# Nanobody variants against BamE

The target was the bacterial outer membrane protein assembly factor BamE.

Target sequence: MRFTTLCLALSAFVLLACGPPSKHDILSKAETITTKSELEAELGSPSERSKLGPIETWTYQAKDGEVTFLITGDVVRLQATD

Starting nanobody, numbered sequentially along the chain: EVQLLESGGGLVQPGGSLRLSCAASGFTLIFHLLSWVRQAPGKGPEWVSGILELIDDTYYADSVKGRFTISRDNSKNTLYLQMNSLRAEDTAVYYCAKIDLRDLNLAHDYRGQGTLVTVSS

The two are predicted to dock like this:
Amino acid sequence: MRFTTLCLALSAFVLLACGPPSKHDILSKAETITTKSELEAELGSPSERSKLGPIETWTYQAKDGEVTFLITGDVVRLQATD
Amino acid sequence: EVQLLESGGGLVQPGGSLRLSCAASGFTLIFHLLSWVRQAPGKGPEWVSGILELIDDTYYADSVKGRFTISRDNSKNTLYLQMNSLRAEDTAVYYCAKIDLRDLNLAHDYRGQGTLVTVSS
């Protein structure tokens, strides 16, 4: 997975065949992220967005459940899993 | 079954104050926003304020910011809403609610029976 030639050959296939990441993978990538922009850059667009007053949540689908990030302003405050 | 019991509603004049209480039991706050939600006659539910105990954060709808204060007494397992500078448009049934962070949809909240606040001269 670290070599560009193999990644290019499998890019479309990987999106179709490998499926979504695990909750652990998502949480590990998010561990050092503090902003909304960083979260989208690292994890891409969420499956679902919700808003309640000043609170926004981004939900990502994982192969073993969901991960939800709570965002206020531009700051990722915490994460919750199912 | 989890129970949420609201109290403290009543009739008050514009500019007045009330403090609402919610006795709660059996909560984990890690995945829920403990909130006040109100419903005025003929209108849908409106989220008012919420608290996340884990990160010690409070949140307010723009319509009440600066006038209302949410707080919690850990020794009594009680949620409060201090309402100051009340206006006629604050007239509603106020509910204490548990809102799942993974589903910020007020149709899916868990709430008590509510307490009526009437602001009228």

All structures and binding effects here were computed, and would need experiments to confirm them.

## 1. R102->Y/L104->T

In the binder's CDR3, R102 lay against target T68 and hydrogen-bonded to the T81 backbone, while L104 touched target S50, L52 and T57. Honestly, the R102->Y/L104->T mutant looked like a wash in the prediction, and the starting design remained the parent.

Y102 kept target T68 but lost the hydrogen bond. T104 kept target L52 and bonded to the K51 backbone. Binder F31 gained target T57, T68 and L70, while binder L101 and L106 lost their contacts. The gains and losses probably cancelled.

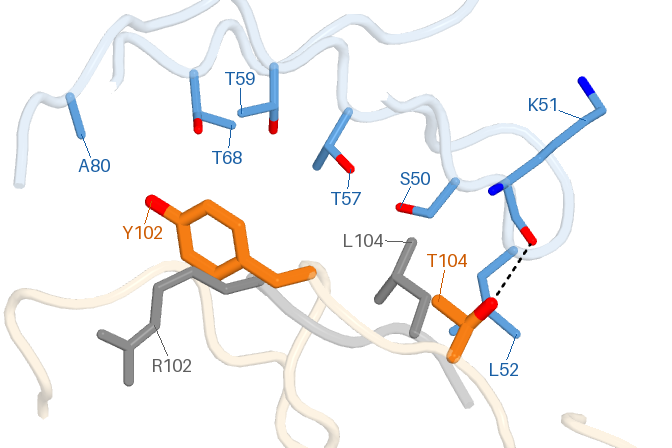
R102->Y/L104->T near target K51, L52, T57 and T68, with the old binder laid onto the new pose, old side chains gray, new ones orange and target residues blue. Throughout, dashed lines are the polar contacts of just the one model drawn; the text follows the consensus of the predictions, so the two can differ.

## 2. L33->M/L52->I

Binder L33, in CDR1, touched target I55, and binder L52, in CDR2, touched target L70. Bearing L33->M/L52->I, the binder was predicted to bind far more strongly, and this mutant became the parent.

Both new residues kept the same partners, and binder Y59 gained a hydrogen bond to target R77. Flexible methionine and beta-branched isoleucine may have fitted the hydrophobic surface better, though neither swap could be credited alone.

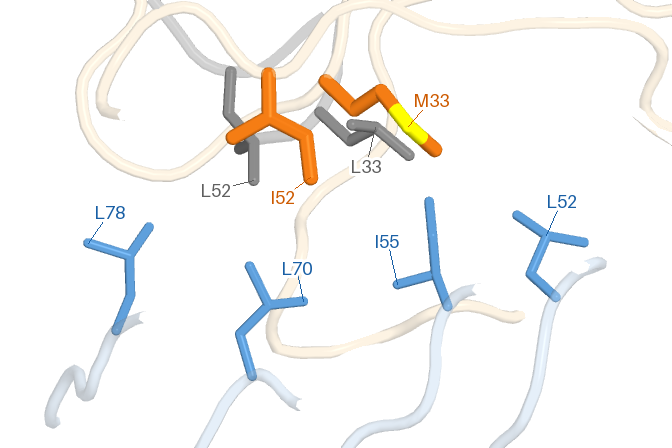
L33->M/L52->I beside target L52, I55, L70 and L78.

## 3. M33->I

The parent's M33 rested against target I55. With M33->I, the modelled complex seemed more loosely bound, so methionine stayed.

I33 still reached target I55, as binder I52 now did too, but binder R102 lost target A80 and its bond to the T81 backbone. Branching close to the backbone at position 33 may have shifted how the binder sat, at a cost to CDR3.

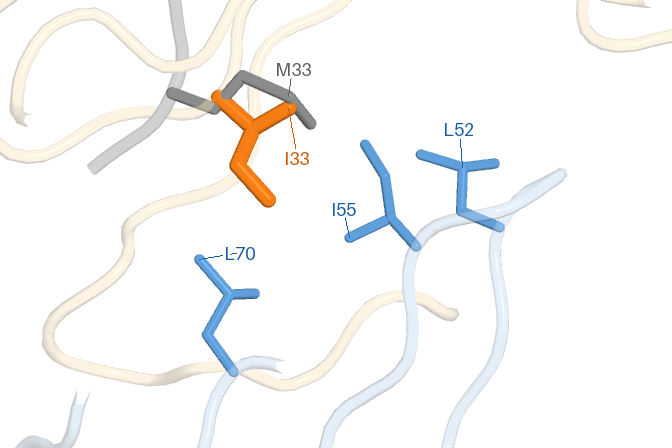
M33->I beside target L52, I55 and L70.

## 4. M33->F/I55->Q

Binder M33 contacted target I55, while the binder's own I55, in CDR2, lay against target R77 and L78. The M33->F/I55->Q swaps sharply reduced predicted affinity and were not kept.

F33 still met target I55, but Q55 held only target L78. Target R77 lost its salt bridge with binder D57 and its hydrogen bond with binder Y59, and binder L54 left target L78. A new backbone hydrogen bond from binder L101 to target T57 and a salt bridge from binder R102 to target E66 did not compensate. The bulky ring, the polar glutamine or both probably unseated CDR2.

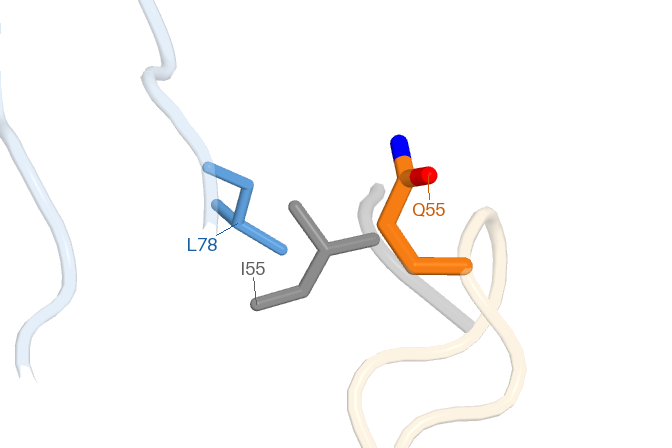
I55->Q beside target L78, with the old binder laid onto the new pose.

## 5. I99->L/L101->N

In CDR3, I99 touched target L52 and L101 touched target L70. Assessed for binding, the I99->L/L101->N mutant was predicted to hold the target far less strongly than the parent, which was retained.

The mutant could not be placed reliably on the target, so there were no contacts to interpret. A polar asparagine facing target L70 was a plausible liability, but the altered shape at position 99 could also have mattered.

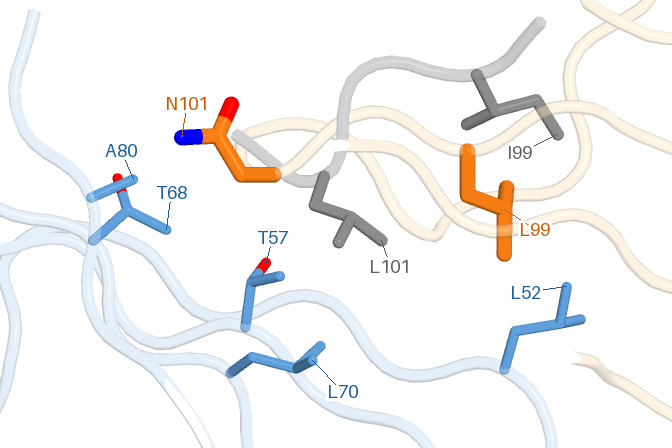
I99->L/L101->N with target L52, T57, T68, L70 and A80.

## 6. I52->L/L101->F

Binder I52 and L101 both leaned on target L70. Bottom line on I52->L/L101->F: poorer predicted binding, and no change of parent.

Both new residues kept target L70, and F101 also reached L78 and A80. However, binder Y59 lost the bond to target R77 that had appeared in mutant 2. Restoring leucine may have undone part of that earlier gain, or the ring may have fitted poorly despite its wider reach.

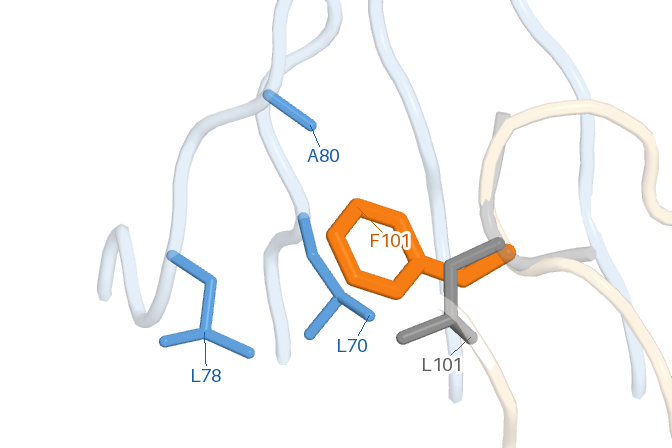
L101->F beside target L70, L78 and A80.

## 7. D109->A

Binder D109, in CDR3, had no lasting contact with the target. Honestly, the D109->A mutant looked like an improvement in the prediction, and it became the parent.

A109 made no steady contact either, so the interface did not explain the gain. Removing the charge may have changed the loop's preferred shape or its electrostatics.

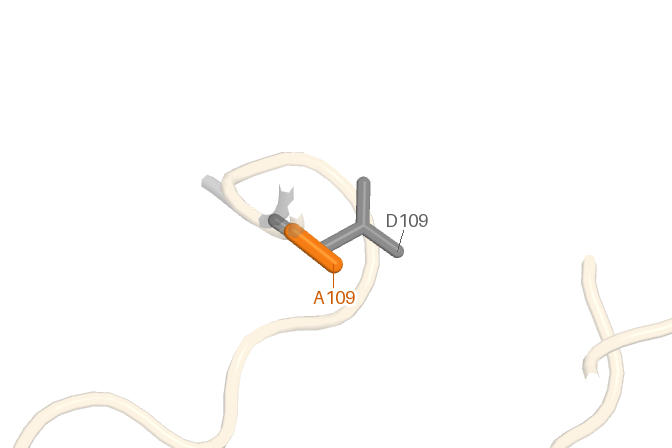
D109->A, with no target residue near enough to be drawn.

## 8. Y59->V

Y59, in the binder's CDR2, covered target P54, I55 and T72 and hydrogen-bonded to R77. Bearing Y59->V, the binder was expected to bind less strongly, and tyrosine was kept.

V59 retained target P54 and I55 but reached neither T72 nor R77. Elsewhere, binder F31 lost target Q79, the binder's L101 backbone bonded to target T57, and binder L104 picked up target E56. The site probably benefited from tyrosine's length and hydroxyl.

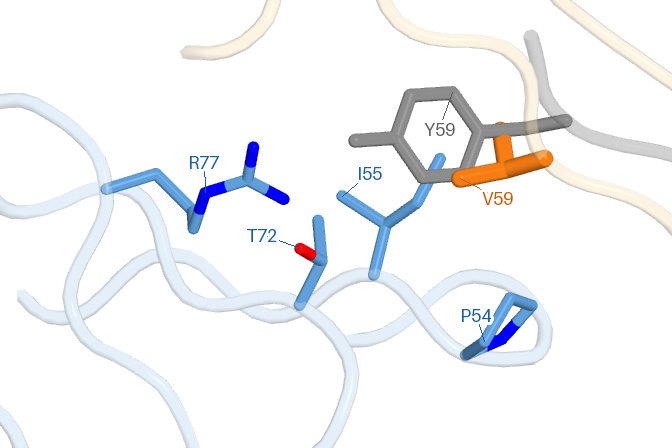
Y59->V beside target P54, I55, T72 and R77.

## 9. F31->K

In the parent's CDR1, F31 spread across target T68, L70, L78, Q79 and A80. With F31->K, the computed complex seemed more loosely bound, and the swap was dropped.

K31 hydrogen-bonded to the target's Q79 backbone and otherwise touched only A80. That polar bond apparently could not replace a ring covering a largely nonpolar patch of the strands.

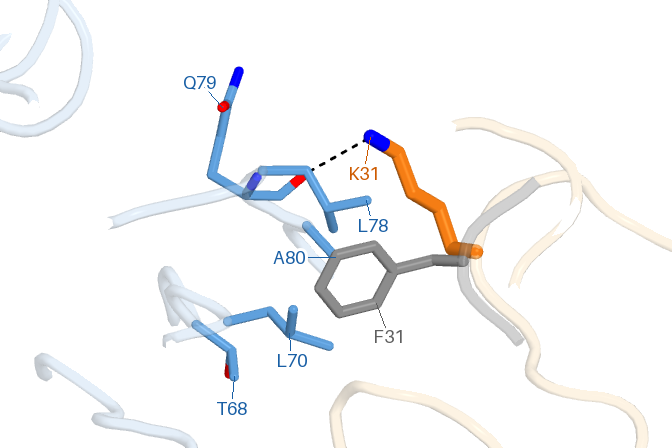
F31->K beside target T68, L70, L78, Q79 and A80.

## 10. I30->G/D56->N

Neither I30 in CDR1 nor D56 in CDR2 touched the target consistently. The I30->G/D56->N swaps enhanced predicted affinity, and both were carried into the new parent.

G30 and N56 also lacked steady partners, and binder R102 lost target T68, so the contacts did not account for the result. Added backbone freedom beside binder F31, or the removal of another negative charge, might have helped.

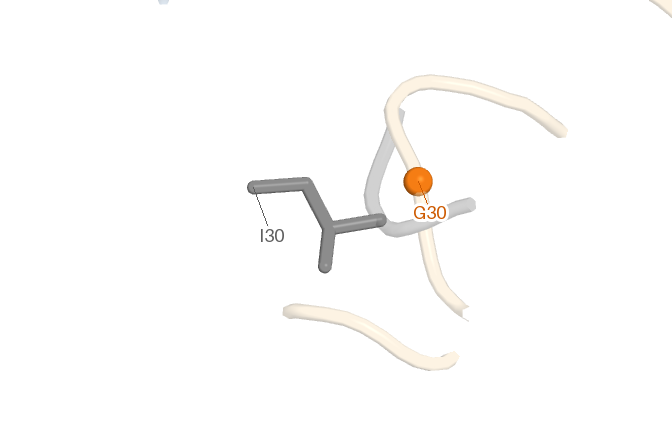
I30->G, with no target residue within drawing distance.

## 11. F31->Y/L101->G

Binder F31 covered target T68, L70 and L78 through A80, sharing L70 with binder L101. When binding was computed for F31->Y/L101->G, the mutant held the target far less strongly than the parent and was set aside.

Y31 kept only target A80, and G101 merely grazed target T57 and T68. Binder R102 gained target T68 and A80, and binder L104 gained target E56. Uncovering the patch around target L70 was the likely cost, whether through the added hydroxyl, the missing leucine side chain or both.

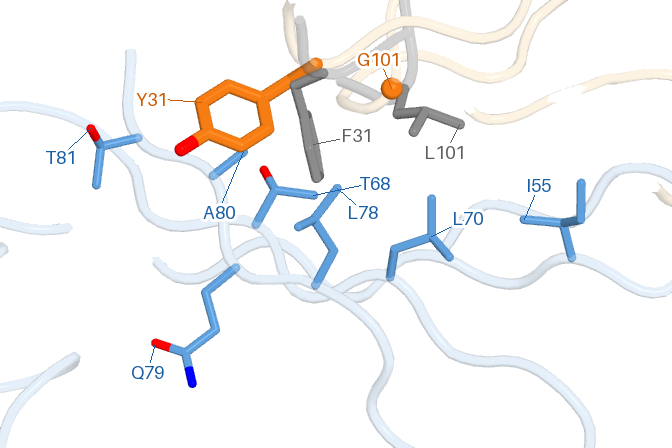
F31->Y/L101->G near target T68, L70, L78, Q79 and A80.

## 12. N56->G/N105->D

Binder N56 in CDR2 and N105 in CDR3 had no regular target partners. Bottom line on N56->G/N105->D: predicted binding was about the same, and the parent stood.

Neither G56 nor D105 formed a lasting contact. Both positions seemed tolerant, although opposing effects could have been hidden within the pair.

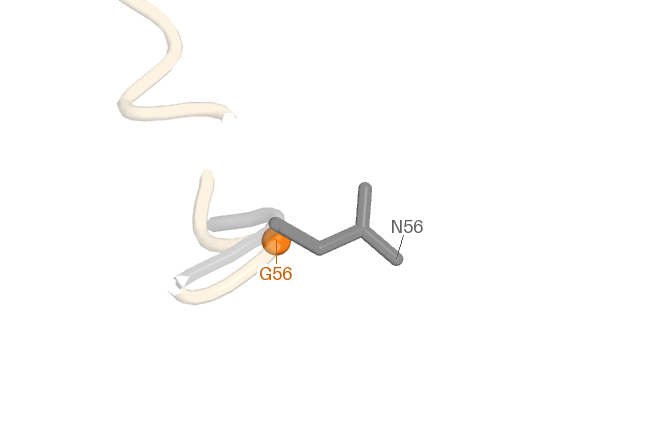
The N56->G swap of the pair, with no target residue close enough to show.

## 13. N56->G

Binder N56, which lacked a steady target contact, was next swapped alone. Honestly, the modelled N56->G mutant looked like a wash, and the parent kept asparagine.

G56 again found no partner. The amide therefore seemed dispensable, and comparison with mutant 12 suggested that N105->D was roughly neutral too.

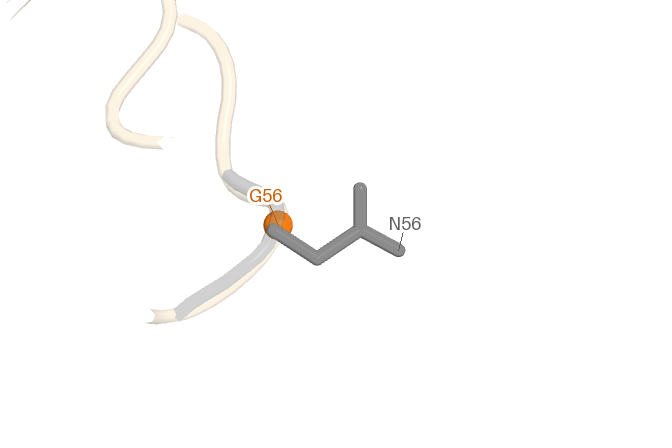
N56->G alone, with no target residue near enough to appear.

## 14. L101->Y

Binder L101 sat against target L70. Bearing L101->Y, the binder was predicted to bind less strongly, so leucine stayed.

Y101 reached target L70, L78 and A80, and binder R102 gained target T68 and A80. Meanwhile, binder F31 lost target T68, L70 and L78. The new ring probably competed with F31 for the same surface. Mutant 6 had also fared worse with a ring here, though with a second swap and without displacing F31.

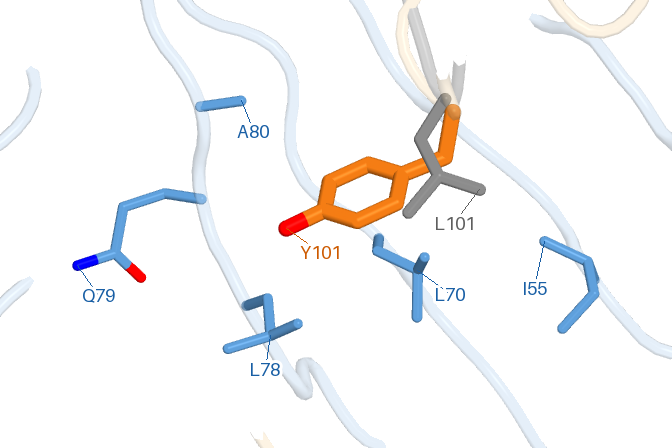
L101->Y beside target I55, L70, L78, Q79 and A80.

## 15. R102->F/L104->R

Binder R102 hydrogen-bonded to the target's T81 backbone, and binder L104 nestled among target S50, K51, L52, I55 and T57. With R102->F/L104->R, the predicted complex seemed more loosely bound, and the parent was unchanged.

F102 touched target T68, A80 and T81 without the hydrogen bond. R104 bonded to target T57 but contacted only that residue and L52, and binder F31 lost target Q79. Since mutant 1 had tolerated a ring at 102 alongside a small threonine at 104, the long, charged arginine was the likelier cause, though it was not tested alone.

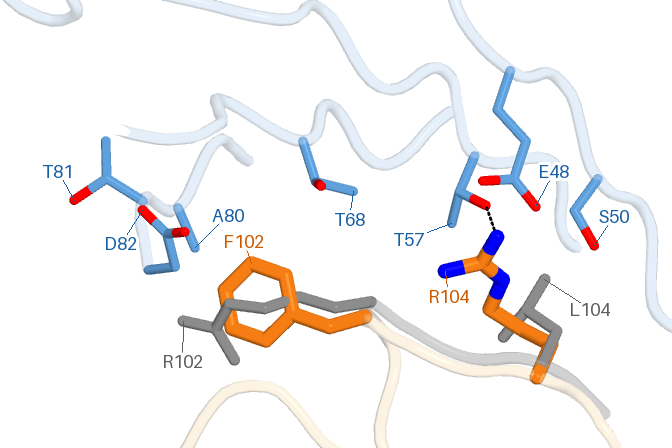
R102->F/L104->R near target S50, T57, T68, A80 and T81.

## 16. Y59->T/R102->H

Binder Y59 touched target P54, I55 and T72 and bonded to R77, while binder R102 bonded to the target's T81 backbone. The Y59->T/R102->H swaps reduced computed affinity and were not carried forward.

T59 kept only target P54 and I55, H102 lay against target T68, and both hydrogen bonds were gone. The shifts at binder F31, L101 and L104 matched those in mutant 8, which suggested that shortening residue 59 was again costly. A contribution from histidine could not be excluded.

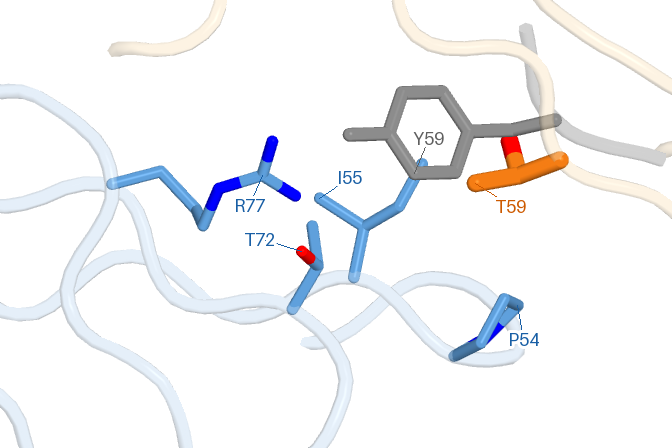
Y59->T beside target P54, I55, T72 and R77.

## The final design and what the predictions favored

Mutant 10 was the best overall. It carried I30->G/L33->M/L52->I/D56->N/D109->A and was predicted to bind far more strongly than the start, with a confidently modelled interface.

Final sequence: EVQLLESGGGLVQPGGSLRLSCAASGFTLGFHMLSWVRQAPGKGPEWVSGIIELINDTYYADSVKGRFTISRDNSKNTLYLQMNSLRAEDTAVYYCAKIDLRDLNLAHAYRGQGTLVTVSS

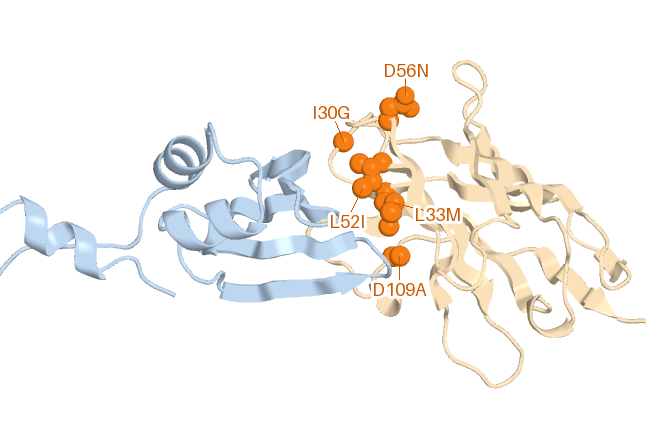
The whole final complex, with the target pale blue, the binder pale orange and the side chains that differ from the start as orange spheres.

The predictions favored well-fitted hydrophobic cover over BamE's strands. On the patch around target L70, L78 and A80, that meant phenylalanine at binder 31 with a medium-sized leucine at 101. Methionine at binder 33, against target I55, did best paired with isoleucine at binder 52, against target L70. Binder W47, I99, L104 and L106 surrounded target L52, although W47 and L106 were never varied.

Around target R77 and L78, the favored design combined nonpolar binder L54 and I55 with a salt bridge from binder D57 and a long, hydrogen-bonding tyrosine at binder 59. The bond from binder R102 to the target's backbone seemed replaceable in at least one setting. Away from the interface, the predictions preferred alanine at binder 109 and the I30->G/D56->N pair, for reasons the contacts left open.

The single swaps to avoid in the binder were lysine at 31, isoleucine at 33, valine at 59 and tyrosine at 101. Paired swaps cast less certain doubt on tyrosine at 31, phenylalanine at 33, glutamine at 55, arginine at 104, and tiny, polar or aromatic residues at 101. Above all, the predictions favored side chains that covered their own part of the target without displacing a neighbor.